# Mutating a nanobody against the magnesium transporter MgtE

The target is the MgtE N-terminal domain-containing protein of *Bacillus thuringiensis*.

Target sequence: VHELIKNKSYDIAMEMKGFQHKDQISLIKCFPTEKGAKILSYITPEEQYNICTNLPVDKGGELLARQSIDDLVDVILSIHPLQAEKLIQLLS

Starting nanobody, numbered sequentially along the chain: QVQLVESGGGLVQAGGSLRLSCAASGFTGPIFLTAWYRQAPGKEREWVAAIEGKTGEAKYADSVKGRFTISRDNAKNTVYLQMNSLKPEDTAVYYCYVLSRRSYWGQGTQVTVSA

Structure prediction before any mutation:
Amino acid sequence: VHELIKNKSYDIAMEMKGFQHKDQISLIKCFPTEKGAKILSYITPEEQYNICTNLPVDKGGELLARQSIDDLVDVILSIHPLQAEKLIQLLS
Amino acid sequence: QVQLVESGGGLVQAGGSLRLSCAASGFTGPIFLTAWYRQAPGKEREWVAAIEGKTGEAKYADSVKGRFTISRDNAKNTVYLQMNSLKPEDTAVYYCYVLSRRSYWGQGTQVTVSA
Repeated sequence: VHELIKNKSYDIAMEMKGFQHKDQISLIKCFPTEKGAKILSYITPEEQYNICTNLPVDKGGELLARQSIDDLVDVILSIHPLQAEKLIQLLS
Repeated sequence: QVQLVESGGGLVQAGGSLRLSCAASGFTGPIFLTAWYRQAPGKEREWVAAIEGKTGEAKYADSVKGRFTISRDNAKNTVYLQMNSLKPEDTAVYYCYVLSRRSYWGQGTQVTVSA
């Protein structure tokens, strides 16, 4: 974790792809919201959905709110409409 | 209460054009995204084009880029899909979709492109 904290967000995202889902969630919790959001911007829409919806509601919403509008729209269009509904509800 | 009404579908020859309209009414909250989806017989519904609610930025599926244009008339609360250079593969029911707090769907309008 300490060595990963020094890495660029892209490198962390690539390393995280090899983690089990539980460990991906735990890792994202360890970063400040701004860096967590940047890391999430490099992973797949399905992984973003799974991570954000399995975090505490406040934390998932904070991470999504830090995404660029462009990235968030890409996620929404890439997942099932019912999943998109759940994802956007985190922002309220 | 919330209504999405699509219009502009029909039968057209390959290479032709159609313009779809989606008139929205009854929304009380912010609209995050307005999009067109389509569903061909025996296939899953797929997104085609979208307009982001705050910025007005348009996005397109690769299969329609350069042929379709999405636009919005805020005064009329209407979103348009201009479909040019139509192909038989574009034959589908086209649905208007609005993401606000929930997903809302129109009834669909049929587009048929003959060879």

Every structure and every gain, loss or lack of change described here is computed rather than measured.

## Design 1: Phe32Val

Phe32, in the nanobody's CDR1, packs against target Leu72, Ile76 and Ile88. With valine there, predicted binding is essentially unchanged, and the starting nanobody remains the reference for the next comparison. Val32 reaches only Ile88, which suggests that the ring's other two contacts contribute little.

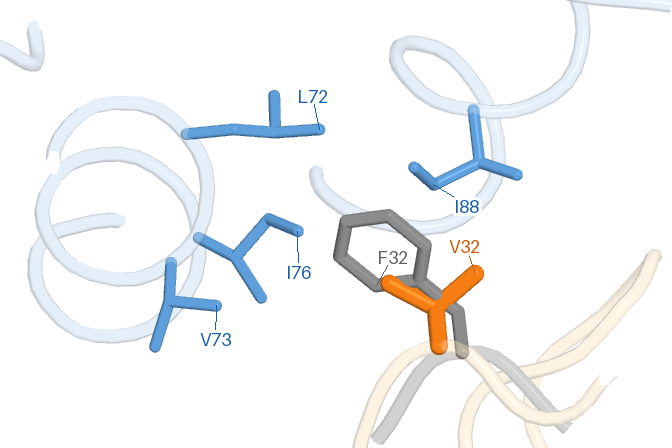
Phe32Val beside target Leu72, Val73, Ile76 and Ile88, with the old side chain gray, the new one orange and target residues blue. Each close-up shows one of several predicted models, with close polar atoms joined by dashes; the text counts only contacts that most of the models share.

## Design 2: Arg101Phe

Arg101 in CDR3 only grazes target Glu85, Ile88, Gln89 and Ser92. The mutation gives a predicted gain and joins the reference. Phe101 packs against target Leu91 and Ser92, and its backbone hydrogen-bonds to Gln89. A hydrophobic ring probably suits the surface around Leu91 better than a flexible, charged chain. Elsewhere, nanobody Glu52 comes into contact with target Asp70.

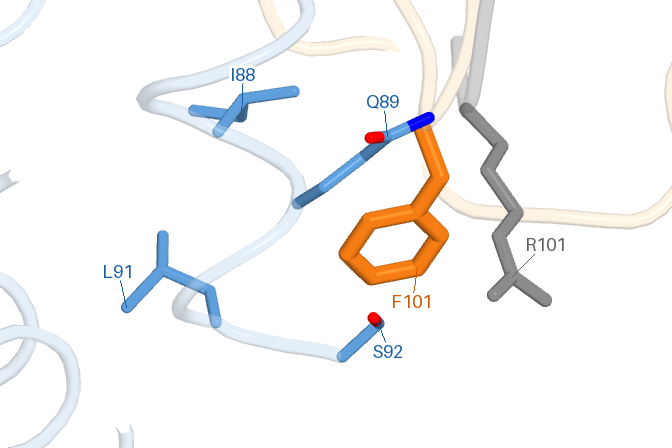
Arg101Phe with target Ile88, Gln89, Leu91 and Ser92.

## Design 3: Lys54Ser

Lys54 in CDR2 has no persistent contact with the target. Serine leaves predicted binding about the same and is not retained. It just brushes target Ile69, while nanobody Glu52 loses its contact with Asp70. Position 54 seems too peripheral for this exchange to matter.

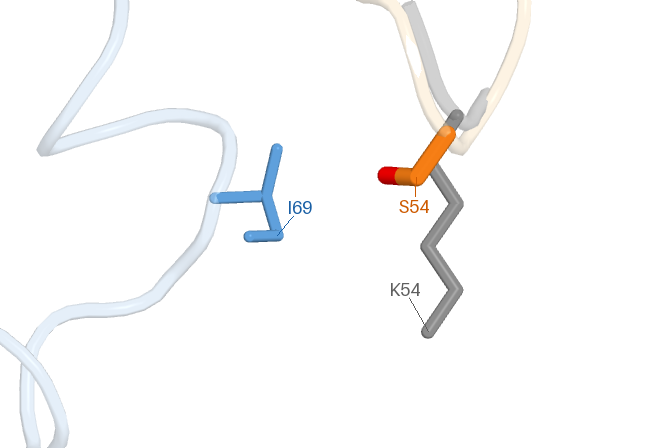
Lys54Ser near target Ile69.

## Design 4: Ser103His

Ser103 in CDR3 hydrogen-bonds to the backbone of target Pro81. Histidine is predicted to destabilize the complex severely, so serine stays. The variant has no reliable binding pose from which to read contacts. A plausible explanation is that a rigid ring fits poorly so close to the target's backbone.

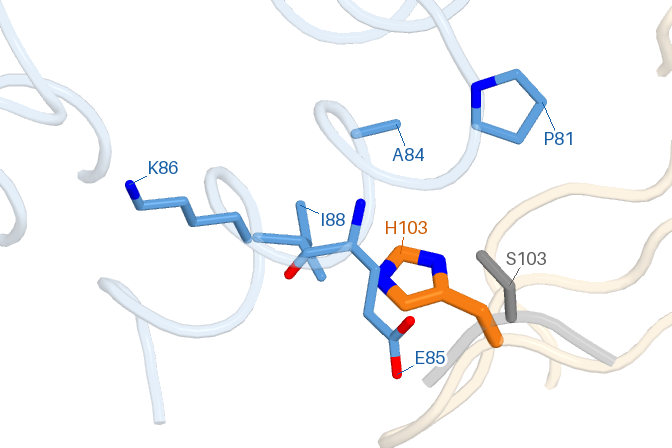
Ser103His overlaid on the reference pose, near target Pro81, Ala84 and Glu85.

## Design 5: Phe32Asp/Leu33Ile

In the reference, Phe32 rests on target Ile88, and its CDR1 neighbor Leu33 on Val73 and Leu77. The pair produces a large predicted loss and is discarded. No dependable pose emerges. Aspartate would put a charge against a hydrophobic surface, while isoleucine branches closer to the backbone than leucine and may pack differently. Either could be responsible.

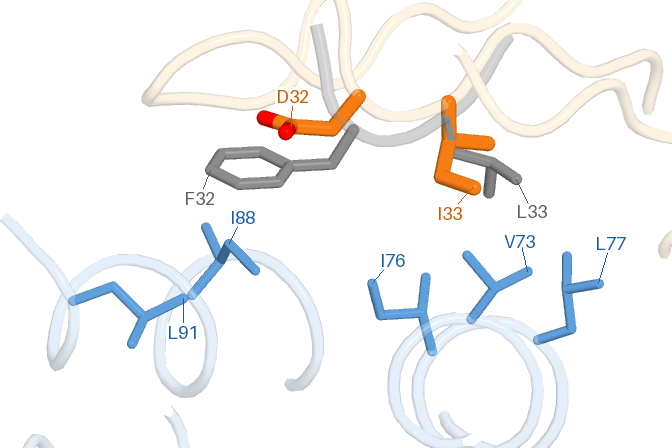
Phe32Asp/Leu33Ile overlaid on the reference pose, with target Val73, Leu77 and Ile88.

## Design 6: Glu52Lys/Ser100Gly

Glu52 in CDR2 lies against target Ile69, Val73 and the like-charged Asp70. Ser100 in CDR3 skims Ile88. Predicted binding is reduced, and the reference stands.

Lys52 forms salt bridges with target Asp70 and Asp74 and a hydrogen bond to the Asp70 backbone, but leaves Ile69. Gly100 still skims Ile88. Among the other nanobody residues, Phe32 gains Ile69 and Lys59 gains Leu77, but Lys59 loses Val73 and its Asp70 salt bridge, and Phe101 loses Leu91. The two lysines may compete for one acidic patch, or glycine may loosen CDR3.

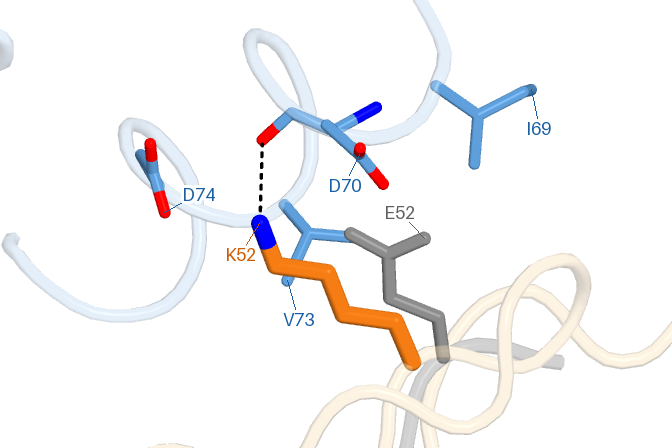
Glu52Lys with target Ile69, Asp70, Val73 and Asp74.

## Design 7: Phe32Tyr/Ser100Arg

Both positions face target Ile88, Phe32 packing against it and Ser100 making slight contact. The predicted effect is negative, and neither mutation is kept. Tyr32 and Arg100 meet Ile88 much as their predecessors do, but nanobody Phe101 slips off target Leu91. Design 6 also alters position 100 and loses this contact, hinting that Ser100 helps position the neighboring ring, although neither design tests it alone.

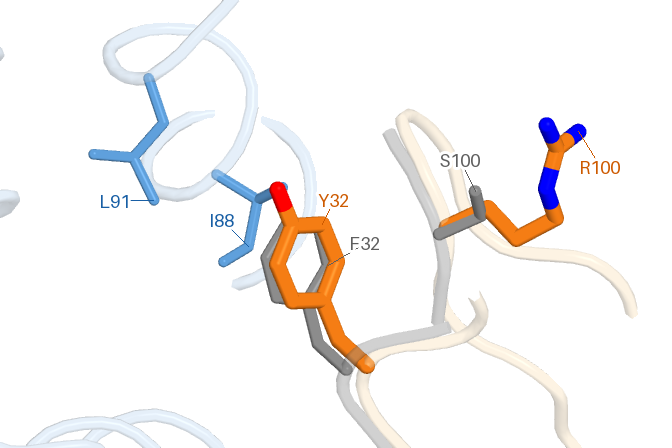
Phe32Tyr/Ser100Arg near target Ile88 and Leu91.

## Design 8: Arg102Asn

Arg102 in CDR3 forms a salt bridge with target Glu85 in the starting complex, but in the reference it only brushes Glu85 and Gln89. Asparagine brings a predicted loss, so arginine is retained. The variant's pose is uncertain. A positive charge near Glu85 may help even without close contact.

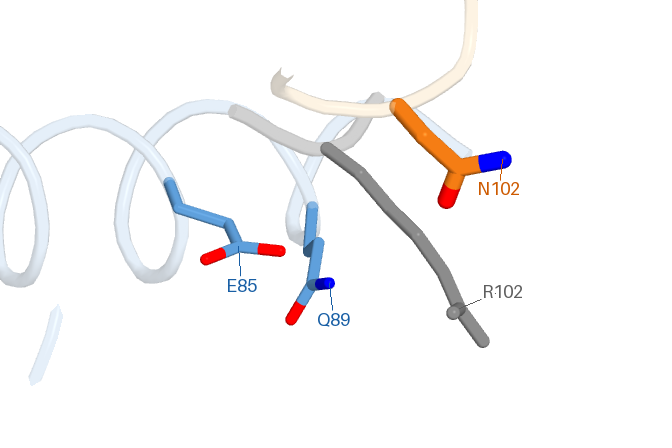
Arg102Asn overlaid on the reference pose, beside target Glu85 and Gln89.

## Design 9: Leu99Ile

Leu99 in CDR3 packs against target Ile76 and Ile88. Its isomer sharply reduces predicted binding and is dropped. The variant cannot be placed on the target with confidence. Because the two side chains match in size and are both hydrophobic, shape is the likely cause: branching next to the backbone may spoil a close fit.

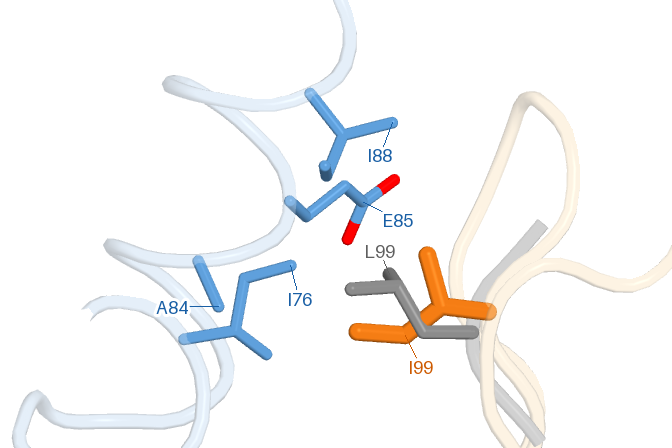
Leu99Ile among target Ile76, Ala84, Glu85 and Ile88.

## Design 10: Glu57Ile

Glu57 in CDR2 holds its negative charge close to target Asp70. Predicted binding is improved, and this design becomes the reference. Ile57 makes no lasting contact, so the benefit probably comes from removing repulsion. Nanobody Glu52 also moves away from Asp70, while Thr55 now packs against target Ile69 and Lys59 against Leu77.

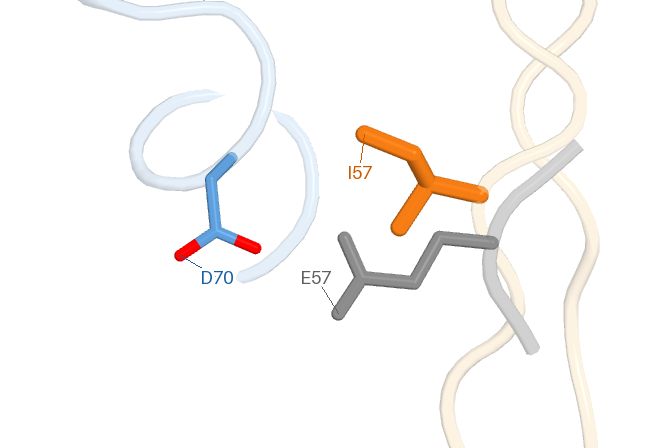
Glu57Ile near target Asp70.

## Design 11: Thr55Leu/Ser103Gly

Thr55 in CDR2 touches target Ile69, and Ser103 hydrogen-bonds to the Pro81 backbone. Together the mutations are predicted to stabilize the complex, and both enter the reference. Leu55 keeps the Ile69 contact with a more hydrophobic side chain. Gly103 gives up the bond to Pro81 but makes one through its own backbone to target Glu85. Better packing, a closer approach of CDR3, or both could account for the gain.

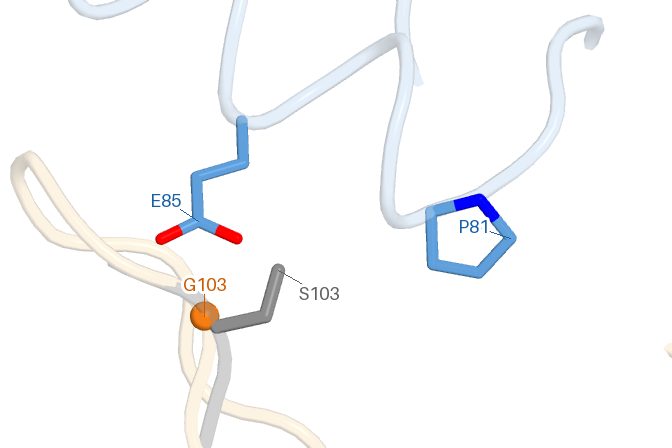
Ser103Gly with target Pro81 and Glu85.

## Design 12: Phe32Leu/Leu99Trp

Phe32 and Leu99 both contact target Ile88, and Leu99 also meets Ile76. The predicted effect is strongly negative, leaving the reference as it is. No trustworthy pose is obtained. Tryptophan may be too bulky for the space that leucine fills, though the mutation at position 32 could contribute.

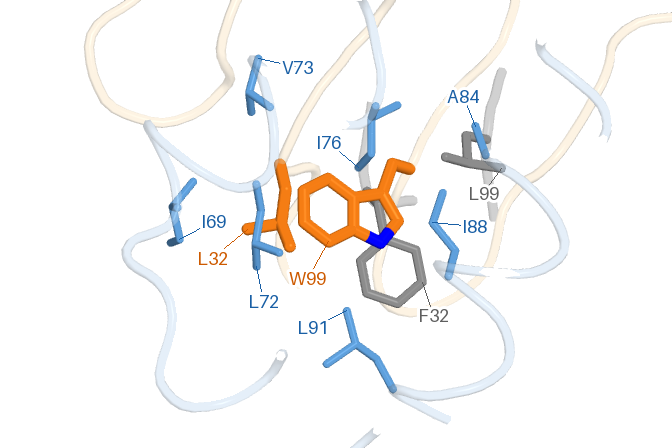
Phe32Leu/Leu99Trp with target Leu72, Ile76, Ile88 and Leu91.

## Design 13: Leu99Phe

Here only Leu99, lying against target Ile76 and Ile88, is replaced. A large predicted loss follows, and leucine stays.

Phe99 keeps both contacts and adds target Leu72, but the whole nanobody shifts. Its Phe32 moves from Ile88 to Ile69, while Glu52 and Leu55 lose Ile69. Glu52 ends up near the like-charged Asp74, and framework Glu44 hydrogen-bonds to target His80. The ring apparently fits only by displacing the rest of the interface.

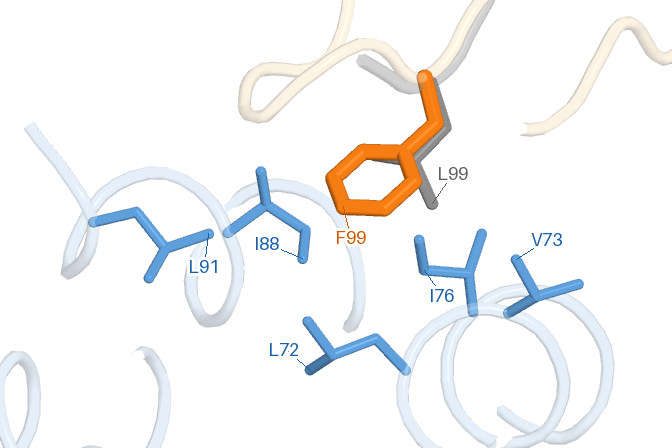
Leu99Phe with target Leu72, Ile76 and Ile88, the earlier nanobody overlaid on the new pose.

## Design 14: Phe32Leu/Phe101Leu

Phe32 packs against target Ile88. Phe101 covers Leu91 and Ser92 and bonds through its backbone to Gln89. Predicted binding is greatly reduced, so both phenylalanines remain. The resulting pose is too uncertain to interpret. Leucine may cover less of the surface around Leu91 than a flat ring does, but the two mutations cannot be judged separately.

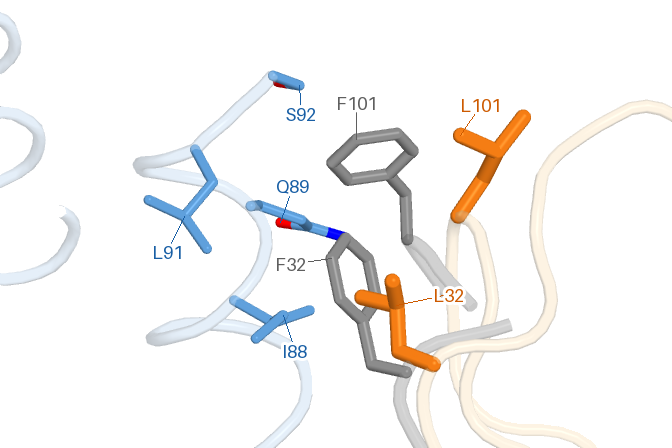
Phe32Leu/Phe101Leu overlaid on the reference pose, with target Ile88, Gln89, Leu91 and Ser92.

## Design 15: Phe32Leu/Gly103Tyr

Phe32 contacts target Ile88, while the Gly103 backbone hydrogen-bonds to Glu85. This combination is predicted to destabilize the complex greatly and is set aside. It yields no convincing pose. Tyrosine may crowd the target, as suspected for histidine in design 4. However, Phe32Leu also appears in designs 12 and 14 and could contribute to all three losses.

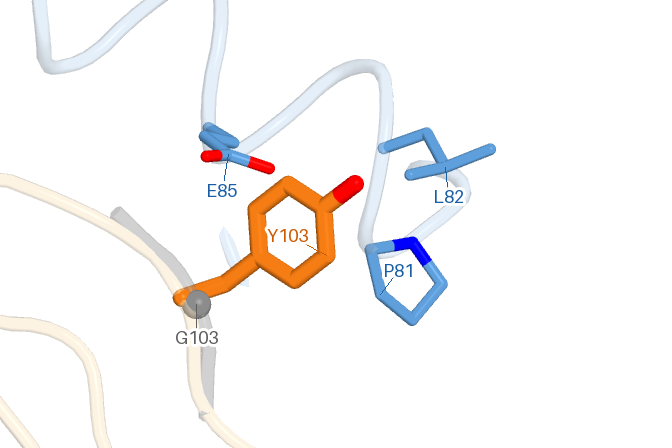
Gly103Tyr overlaid on the reference pose, beside target Pro81, Leu82 and Glu85.

## Design 16: Ala50Lys/Ile57Leu

In CDR2, Ala50 packs against target Leu77, and Ile57 lightly touches Ile69 and Asp70. The result is a large predicted loss, and neither mutation is carried forward. With no reliable pose, the cause must be inferred. A long, charged lysine against Leu77 seems more disruptive than exchanging isomers at the edge of the interface.

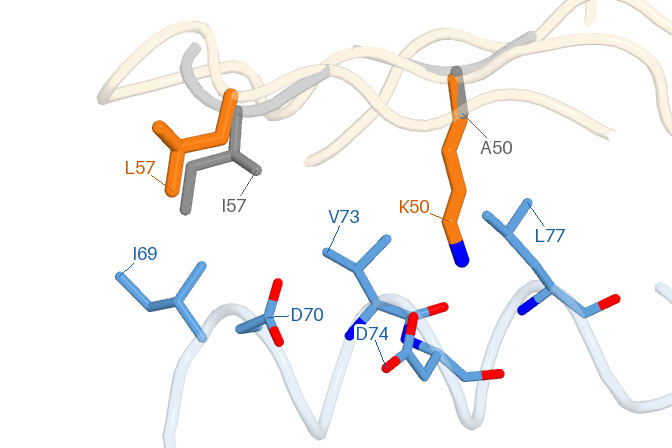
Ala50Lys/Ile57Leu overlaid on the reference pose, with target Ile69, Asp70 and Leu77.

## Design 17: Ala50Ile

Ala50 meets target Leu77 with a single methyl group. With isoleucine, the predicted effect is strongly negative, so alanine is kept. The variant finds no well-defined pose. Since this replacement is uncharged, lack of room is the simplest explanation, and it would also fit the lysine in design 16.

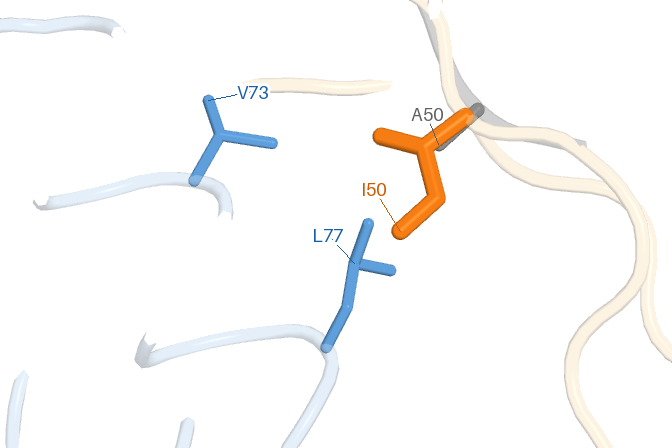
Ala50Ile overlaid on the reference pose, near target Val73 and Leu77.

## Design 18: Lys59Gln/Phe101Tyr

Lys59 in CDR2 forms salt bridges with target Asp70 and Asp74 and packs along Val73 and Leu77. Phe101 contacts Gln89, Leu91 and Ser92. Predicted binding is severely reduced, and the reference is unchanged. The variant's contacts cannot be established. Neutral glutamine cannot form the salt bridges, which is a likely cost, though tyrosine's hydroxyl may also be unwelcome near Leu91.

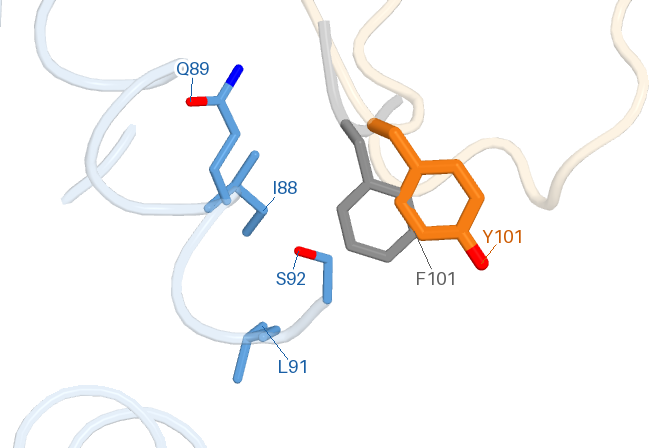
Phe101Tyr overlaid on the reference pose, with target Ile88, Gln89, Leu91 and Ser92.

## Design 19: Gly29Asp/Gly103Asn

Gly29 in CDR1 makes no regular contact with the target, and Gly103 bonds through its backbone to target Glu85. The pair gives a predicted gain and becomes the reference.

Asp29 remains clear of the target. Asn103 keeps the Glu85 bond, restores a hydrogen bond to the Pro81 backbone and packs against both residues. Nanobody Trp47 adds a hydrogen bond to the backbone of target Leu77, and Leu99 reaches Ala84. The contacts point to the compact, polar asparagine, but an indirect effect of Asp29 is not excluded.

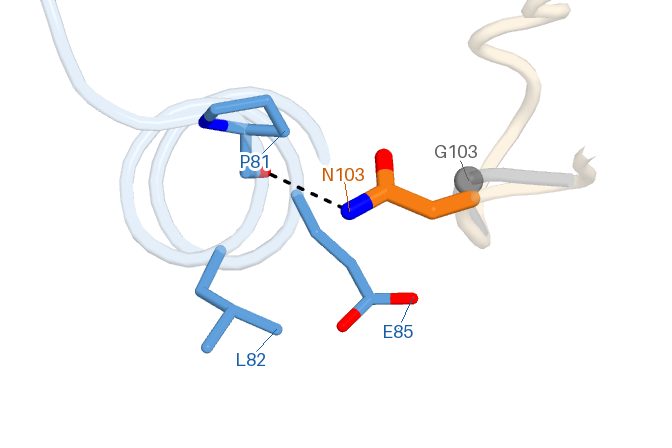
Gly103Asn with target Pro81, Leu82 and Glu85.

## The resulting nanobody

Design 19 is the best overall, with a confidently modelled interface and a large predicted gain over the start. Relative to the starting sequence, it carries Gly29Asp/Thr55Leu/Glu57Ile/Arg101Phe/Ser103Asn.

Final sequence: QVQLVESGGGLVQAGGSLRLSCAASGFTDPIFLTAWYRQAPGKEREWVAAIEGKLGIAKYADSVKGRFTISRDNAKNTVYLQMNSLKPEDTAVYYCYVLSFRNYWGQGTQVTVSA

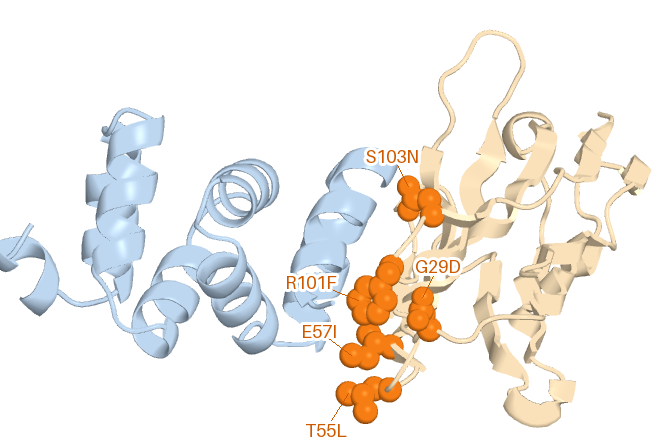
The final complex, with the target pale blue, the nanobody pale orange and side chains that differ from the start as orange spheres.

## What the predictions favor

On this largely helical, hydrophobic site, the predictions favor closely fitted side chains: nanobody Leu99 against target Ile76, Ala84 and Ile88, and the small Ala50 against Leu77. Added bulk at either position, or altered branching at 99, is best avoided. Leu33 and framework Trp47 also cover target Leu77, while Tyr37, Tyr97 and Trp105 surround Pro81. Phe32 packs against Ile88, although valine is tolerated there in the starting design.

At one end of the site, the preferred nanobody has Phe101 against target Leu91, Arg102 near Glu85, and a compact residue at 103 that can hydrogen-bond to Pro81 or Glu85. Designs with a ring at 103 fare poorly.

At the other end, the predictions favor Lys59 pairing with target Asp70 and Asp74, and hydrophobic residues at 55 and 57 beside Ile69, with no negative charge at 57. Extra salt bridges or contacts bring no predicted benefit in the designs where they displace existing ones.